# Side chains at a minibinder's interface with a Hint domain

The target is a Hedgehog/Intein (Hint) domain-containing protein from Alphaproteobacteria, possibly just one domain of it.

Target sequence: MTNPFTNRVSSLSGPARDIAPVTPSDTADLPDAAIGLYVEAGGTVVLTTVRGQMRTVDVADFTILPVGVLRVHATGTTAAGIHAMVLA

Starting minibinder, 78 residues: SHQLKKVVEELKELIEKKAKAALEEPGLRKKAEKIIANAKKTMRLFLDMLVEEHGISKKDAQEGYDSFVAHLDKILNQ

Predicted structure:
Amino acid sequence: MTNPFTNRVSSLSGPARDIAPVTPSDTADLPDAAIGLYVEAGGTVVLTTVRGQMRTVDVADFTILPVGVLRVHATGTTAAGIHAMVLA
Amino acid sequence: SHQLKKVVEELKELIEKKAKAALEEPGLRKKAEKIIANAKKTMRLFLDMLVEEHGISKKDAQEGYDSFVAHLDKILNQ
Repeated sequence: MTNPFTNRVSSLSGPARDIAPVTPSDTADLPDAAIGLYVEAGGTVVLTTVRGQMRTVDVADFTILPVGVLRVHATGTTAAGIHAMVLA
Repeated sequence: SHQLKKVVEELKELIEKKAKAALEEPGLRKKAEKIIANAKKTMRLFLDMLVEEHGISKKDAQEGYDSFVAHLDKILNQ
């Protein structure tokens, strides 16, 4: 159970790792497949889905993108503040 | 459902930080409203996917959505 009054800093002791910043890469997959992306600054995201399909998606600021993702590519991605959401 | 609640809480914190920063800037209230509207829309889509694909109950998804919306609306009404 996450208690917001006592765990503001200690998201490190809970599964705060369920949302992690993404460094886009043309060569490396995400450490864990994401079930979605949270994007703070909108733009283009070039990604490879869990089905191996490369997709280019335009997103607005603060988009919660419901897609299974293996890789966020550096080439072509103009969005920023990309976070991978993992349930595990 | 613990995992869903934790994801929703972390998203609330990330979005709140950015929305409050926008609200402090002169002339940016419309931007903050659009940020919050888009976050609500896309949270709905994400939660629907979790119900359809990842075994999250409709009840848990609705509770997460309502909590998320209530939080974001509170930010706009400060």

The target's site combines strand residues, including I19, Y38, F62, T63, I64 and M85, with loop residues such as D61, P66 and L87. The binder meets it mainly with helices 1 and 2.

All structures and binding effects here come from computation, not measurement. Each design makes swaps in the parent sequence, meaning the best binder so far, and is compared with it.

## 1. V7I in helix 1

If V7I is the only difference, does predicted binding stay the same? No, it increases. Valine touches the target's I19, while isoleucine also reaches its D18 and M85. The extra carbon plausibly fills this largely nonpolar patch better. V7I joins the parent sequence.

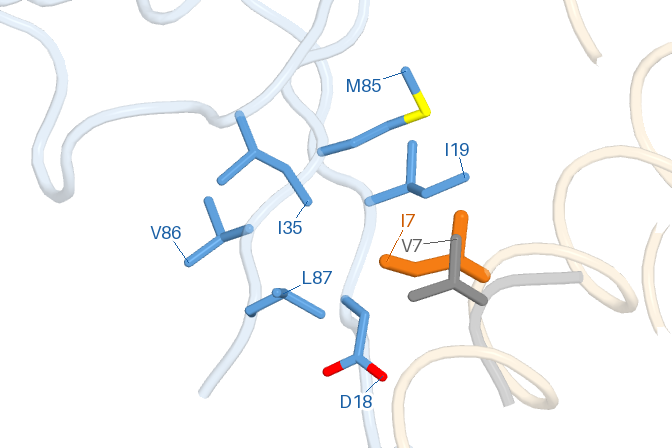
V7I, with the old side chain gray, the new one orange, and target residues including D18, I19 and M85 blue. The close-ups each come from a single predicted structure, whose polar contacts are dashed; the text follows the consensus of the predictions, so the two can differ.

## 2. H54F in a loop

What happens when the binder carries H54F? Predicted binding deteriorates sharply. Histidine rests against the target's I35 and L87, but phenylalanine keeps only the first of these. A greasier ring apparently cannot replace histidine's fit, and H54 stays.

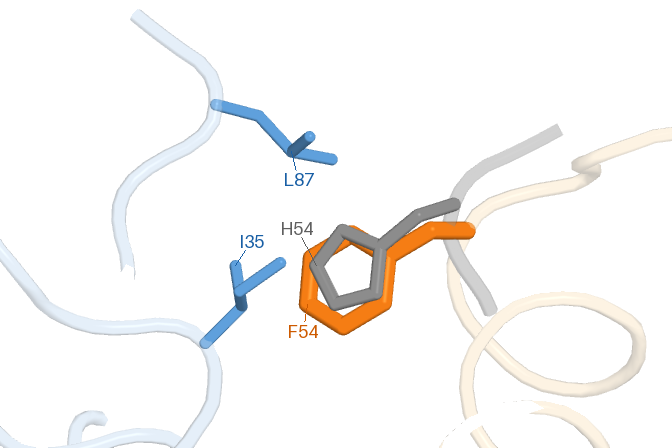
H54F beside target I35 and L87.

## 3. I15M in helix 1

Does I15M make the binder less effective? No, it is modelled as about equally effective. Isoleucine contacts the target's Y38, and the longer methionine adds its F62 and I64. Touching more residues brings no clear benefit, so the swap is set aside.

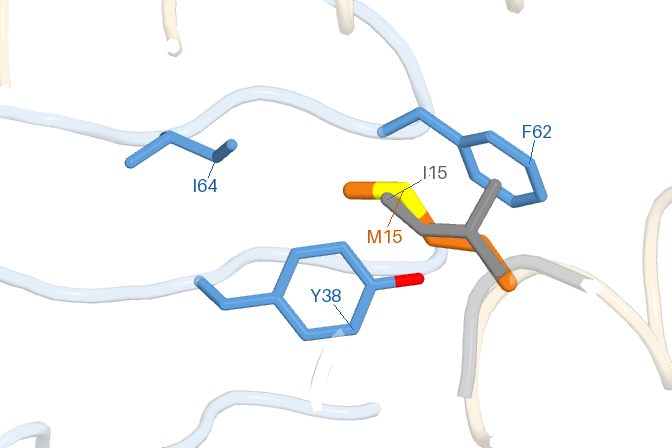
I15M with target Y38, F62 and I64.

## 4. I35M in helix 2

True or false: I35M favors binding? True, and the predicted gain is large. The binder's isoleucine touches target F62, whereas methionine also lies against target D61. Elsewhere, binder A19 gains contact with target F62, and binder F68 with target I64. An unbranched chain may let the helices settle better. I35M is carried forward.

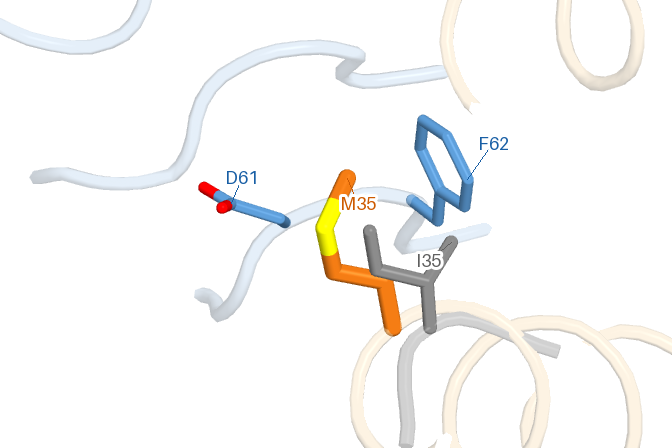
I35M near target D61 and F62.

## 5. L45A in helix 2

What is your view: does L45A make the binder stick better? No, computed binding stays roughly where it was. Both side chains merely graze the target's P66, so trimming leucine probably sacrifices little. The parent sequence keeps L45.

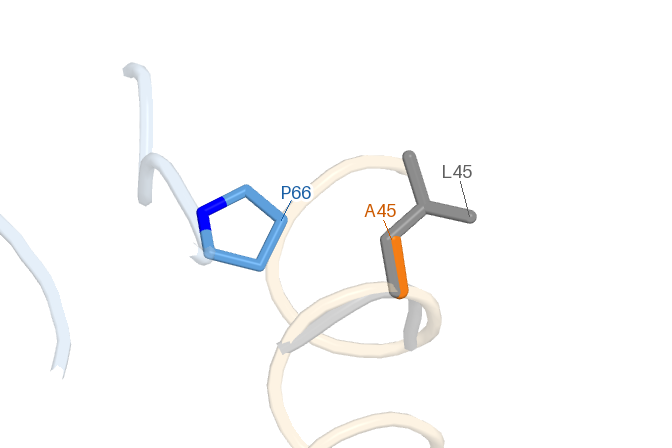
L45A next to target P66.

## 6. N38H/F46Y in helix 2

Can you tell me whether N38H/F46Y is likely to hurt? Yes, it is predicted to hurt badly. Histidine keeps asparagine's hydrogen bond to target T63 but loses the one to the backbone of target D61. Tyrosine retains phenylalanine's contacts with the target's I64, P66 and M85, but not its I35. Either swap could be responsible, and neither is kept.

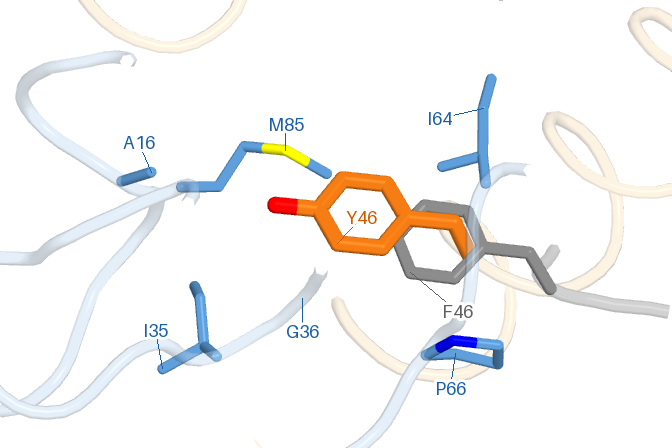
F46Y among target I35, I64, P66 and M85.

## 7. F46I in helix 2

With F46I as the sole change, does binding remain the same? No, it falls steeply in the prediction. Phenylalanine spans the target's I35, I64, P66 and M85, while isoleucine makes no lasting contact. Losing hold of this hydrophobic patch probably explains the drop. F46 stays.

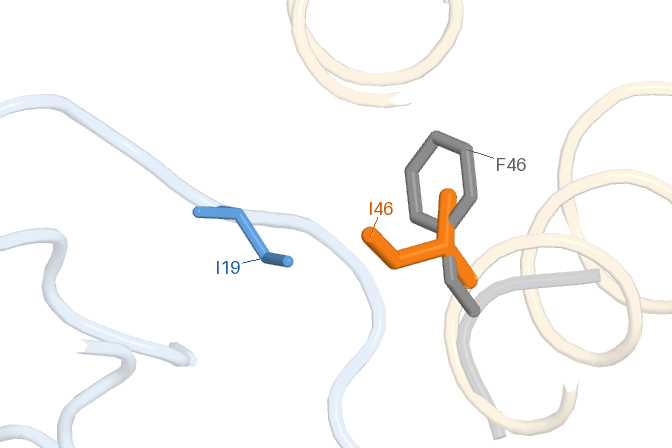
F46I with target I19, the old binder laid onto the new pose.

## 8. M35F/M43Y in helix 2

How does binding respond to M35F/M43Y? It is expected to deteriorate greatly. In the parent sequence, M35 touches target D61 and F62, and M43 touches target I64. Two rigid rings may crowd these spots, but the variant cannot be placed reliably, so contacts cannot settle the cause. The pair is dropped.

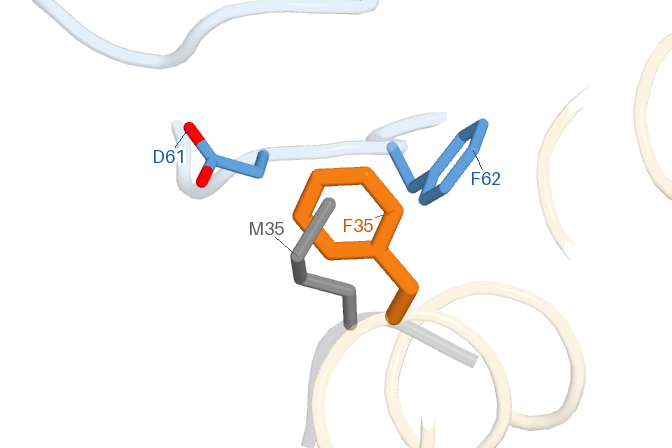
M35F beside target D61 and F62.

## 9. N38F in helix 2

Does N38F render the binder less effective? Yes, much less, by prediction. Phenylalanine leans on the target's A60 and T63, but cannot form asparagine's hydrogen bonds to target T63 and the D61 backbone. This suggests that polar pairing matters more here than bulk. N38 remains.

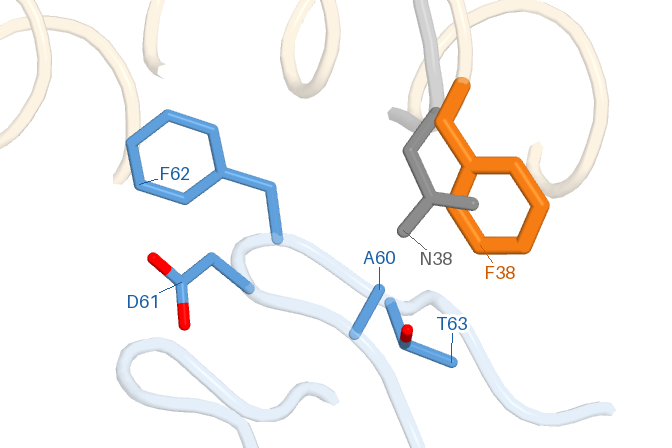
N38F with target A60, D61, F62 and T63.

## 10. A22M/M35N in helices 1 and 2

True or false: A22M/M35N favors binding? True, predicted binding improves. M22 brushes target F62, where alanine had no stable contact, and N35 preserves methionine's contacts with target D61 and F62. Binder K31 also gains a salt bridge to target D61, and binder I36 meets target F62. These neighbors may supply the gain, though neither swap can be credited alone. Both enter the parent sequence.

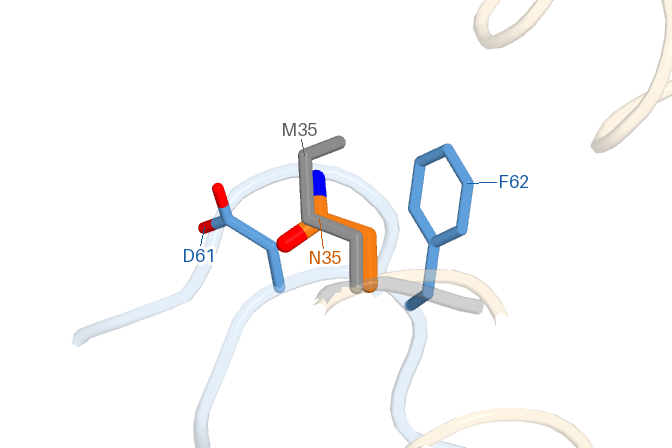
M35N near target D61 and F62.

## 11. M43R in helix 2

If only M43R differs, is binding unchanged? No, computed binding drops heavily. Methionine sits against the target's I64, and the arginine variant has no dependable placement. A charge is plausibly unwelcome against that nonpolar side chain, though no new contacts confirm this. M43 is retained.

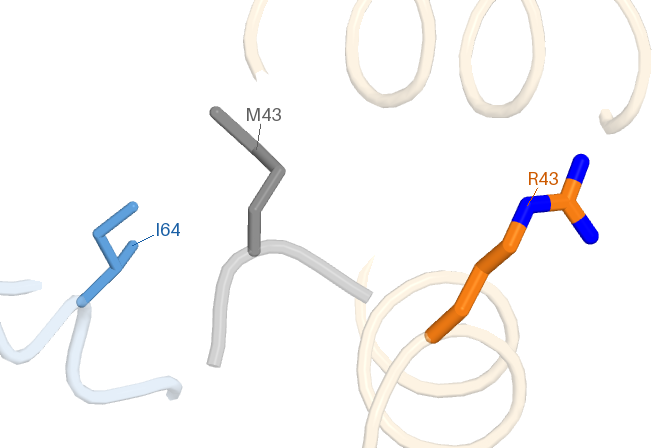
M43R with target I64, the variant laid onto the earlier design's pose.

## 12. L45A in helix 2, revisited

What happens when the current parent sequence takes L45A? Predicted binding stays about level. Again leucine and alanine only skim the target's P66, suggesting a peripheral position. The swap is not adopted.

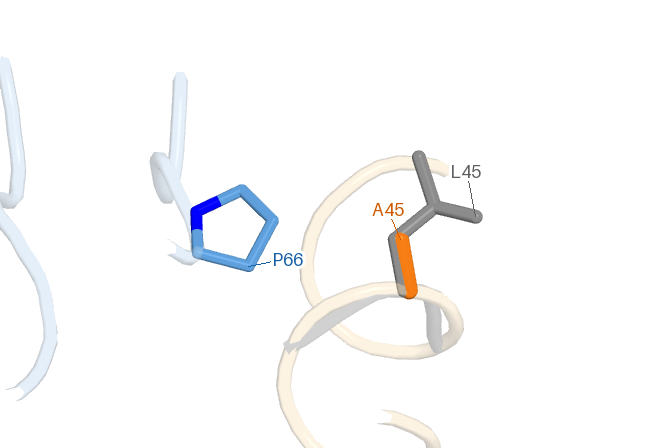
L45A beside target P66.

## 13. F68I in helix 3

Is the binder less effective with F68I? No, it is predicted to do about as well. Phenylalanine's contact with target I64 disappears, while binder E13 gains a salt bridge to target R17. The lost contact may be minor or offset. F68 stays.

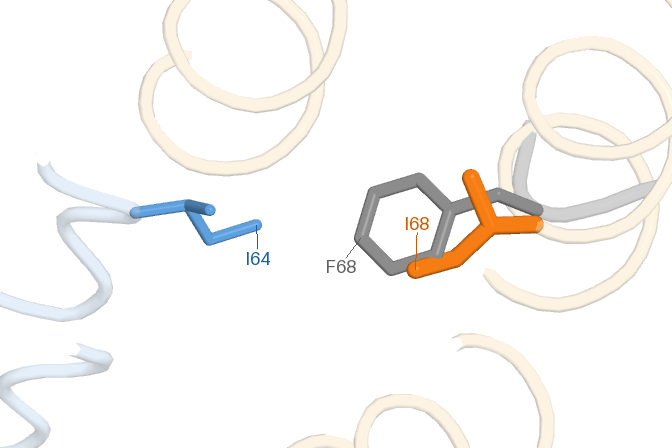
F68I near target I64.

## 14. A19F in helix 1

True or false: A19F favors binding? False, modelled binding weakens. Both residues touch target F62, but with the ring present, binder K31 and N35 lose their salt bridge and packing, respectively, with target D61. The bulk may displace these neighbors, and alanine is kept.

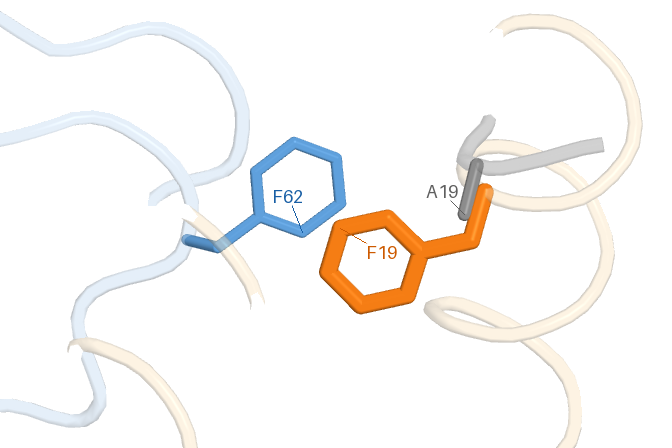
A19F next to target F62.

## 15. N35D in helix 2

Would you say N35D makes the binder stick better? No, predicted binding hardly moves. Aspartate keeps asparagine's contacts with the target's D61 and F62, although it brings a negative charge close to that of D61. The similar shape may count for more than the repulsion. N35 remains.

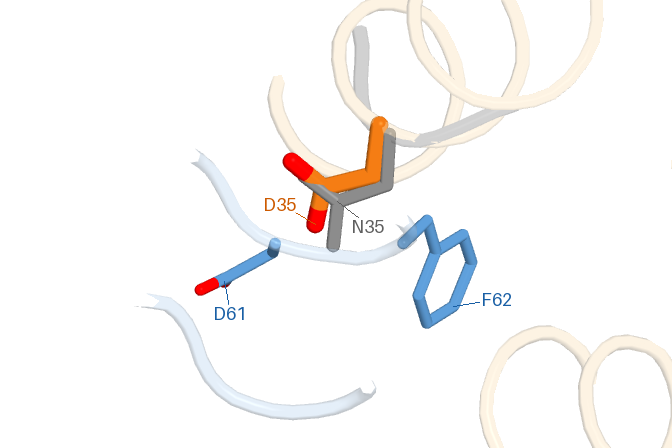
N35D with target D61 and F62.

## 16. L14M in helix 1

Could you say whether L14M is likely to hurt? No, the computed interaction is much the same. Methionine keeps leucine's contacts with the target's Y38 and H83 and adds its I19. Either nonpolar chain seems adequate, and L14 stays.

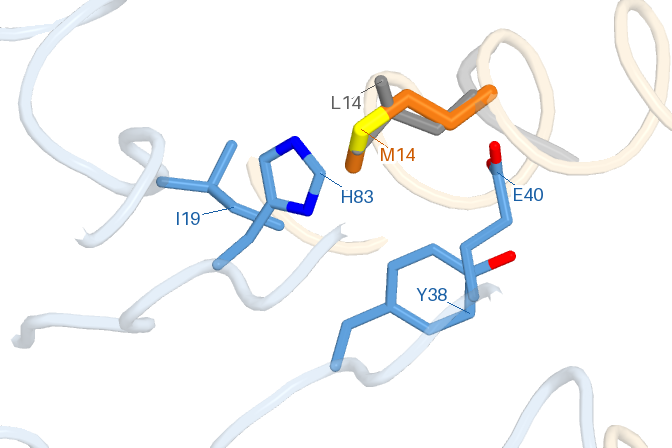
L14M among target I19, Y38, E40 and H83.

## 17. I15F in helix 1

With I15F alone, does binding hold steady? No, it is predicted to decrease. The ring adds target I64 to isoleucine's partners, target Y38 and F62. However, binder A19 loses target F62 and binder I7 loses target M85, suggesting that the rigid ring unsettles helix 1. I15 is retained.

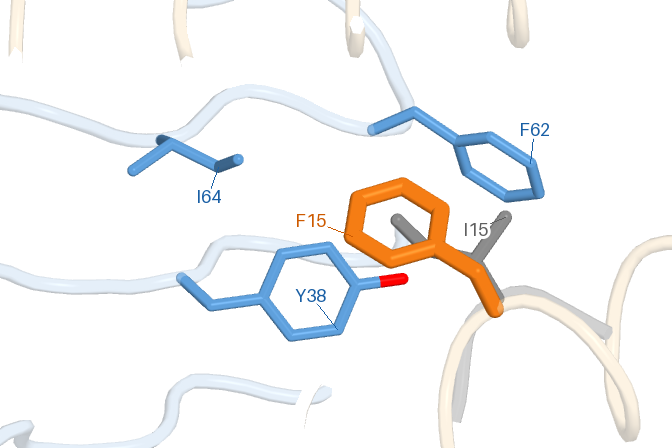
I15F beside target Y38, F62 and I64.

## 18. E10G/F46V in helices 1 and 2

What becomes of binding with E10G/F46V? It stays roughly level in the prediction. Glycine gives up glutamate's hydrogen bond to the backbone of target I19. Valine holds the target's I64 and P66 but loses its I35 and M85, while binder M49 picks up target I35. That may compensate, though the contacts do not fully explain why this pair is tolerated when F46I is not. Neither swap is kept.

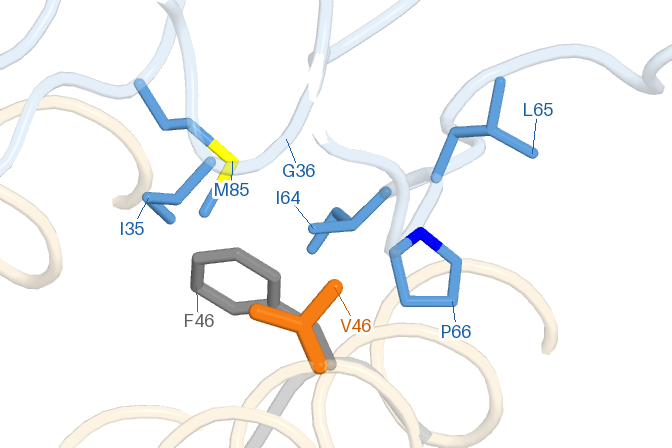
F46V among target I35, I64, P66 and M85.

## What this target wants

The best overall is design 10, which differs from the start by V7I/A22M/I35N. Its interface is confidently modelled, and it is predicted to bind far better than the start.

Final sequence: SHQLKKIVEELKELIEKKAKAMLEEPGLRKKAEKNIANAKKTMRLFLDMLVEEHGISKKDAQEGYDSFVAHLDKILNQ

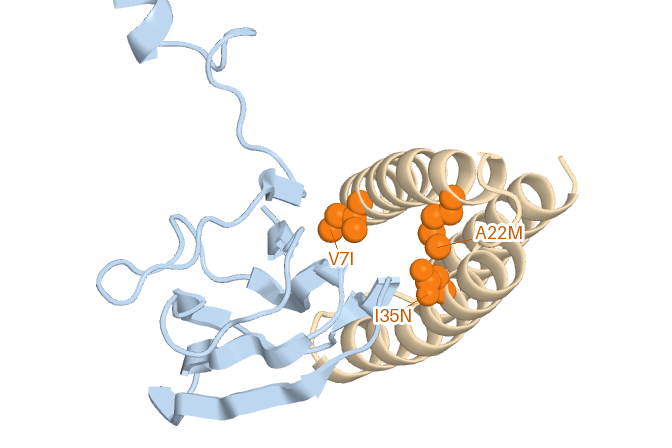
The final complex, with the target pale blue, the binder pale orange, and side chains that differ from the start as orange spheres.

On binder helix 1, the predictions favor medium-sized nonpolar side chains over the target's I19, Y38 and M85: isoleucine at 7, leucine or methionine at 14, and isoleucine or methionine at 15. Alanine suits binder position 19.

On helix 2, they favor N38 for hydrogen bonds to target D61 and T63, M43 against target I64, and F46 across the neighboring hydrophobic patch, although valine is tolerated there alongside E10G. Binder position 35 does best touching both target D61 and F62, as methionine or, alongside M22, as asparagine or aspartate. In the binder's loop, histidine suits position 54, while positions 45 and 68 appear forgiving.

The predictions argue against phenylalanine at binder positions 15, 19, 38 and 54, arginine at 43, isoleucine at 46, and the pairs N38H/F46Y and M35F/M43Y.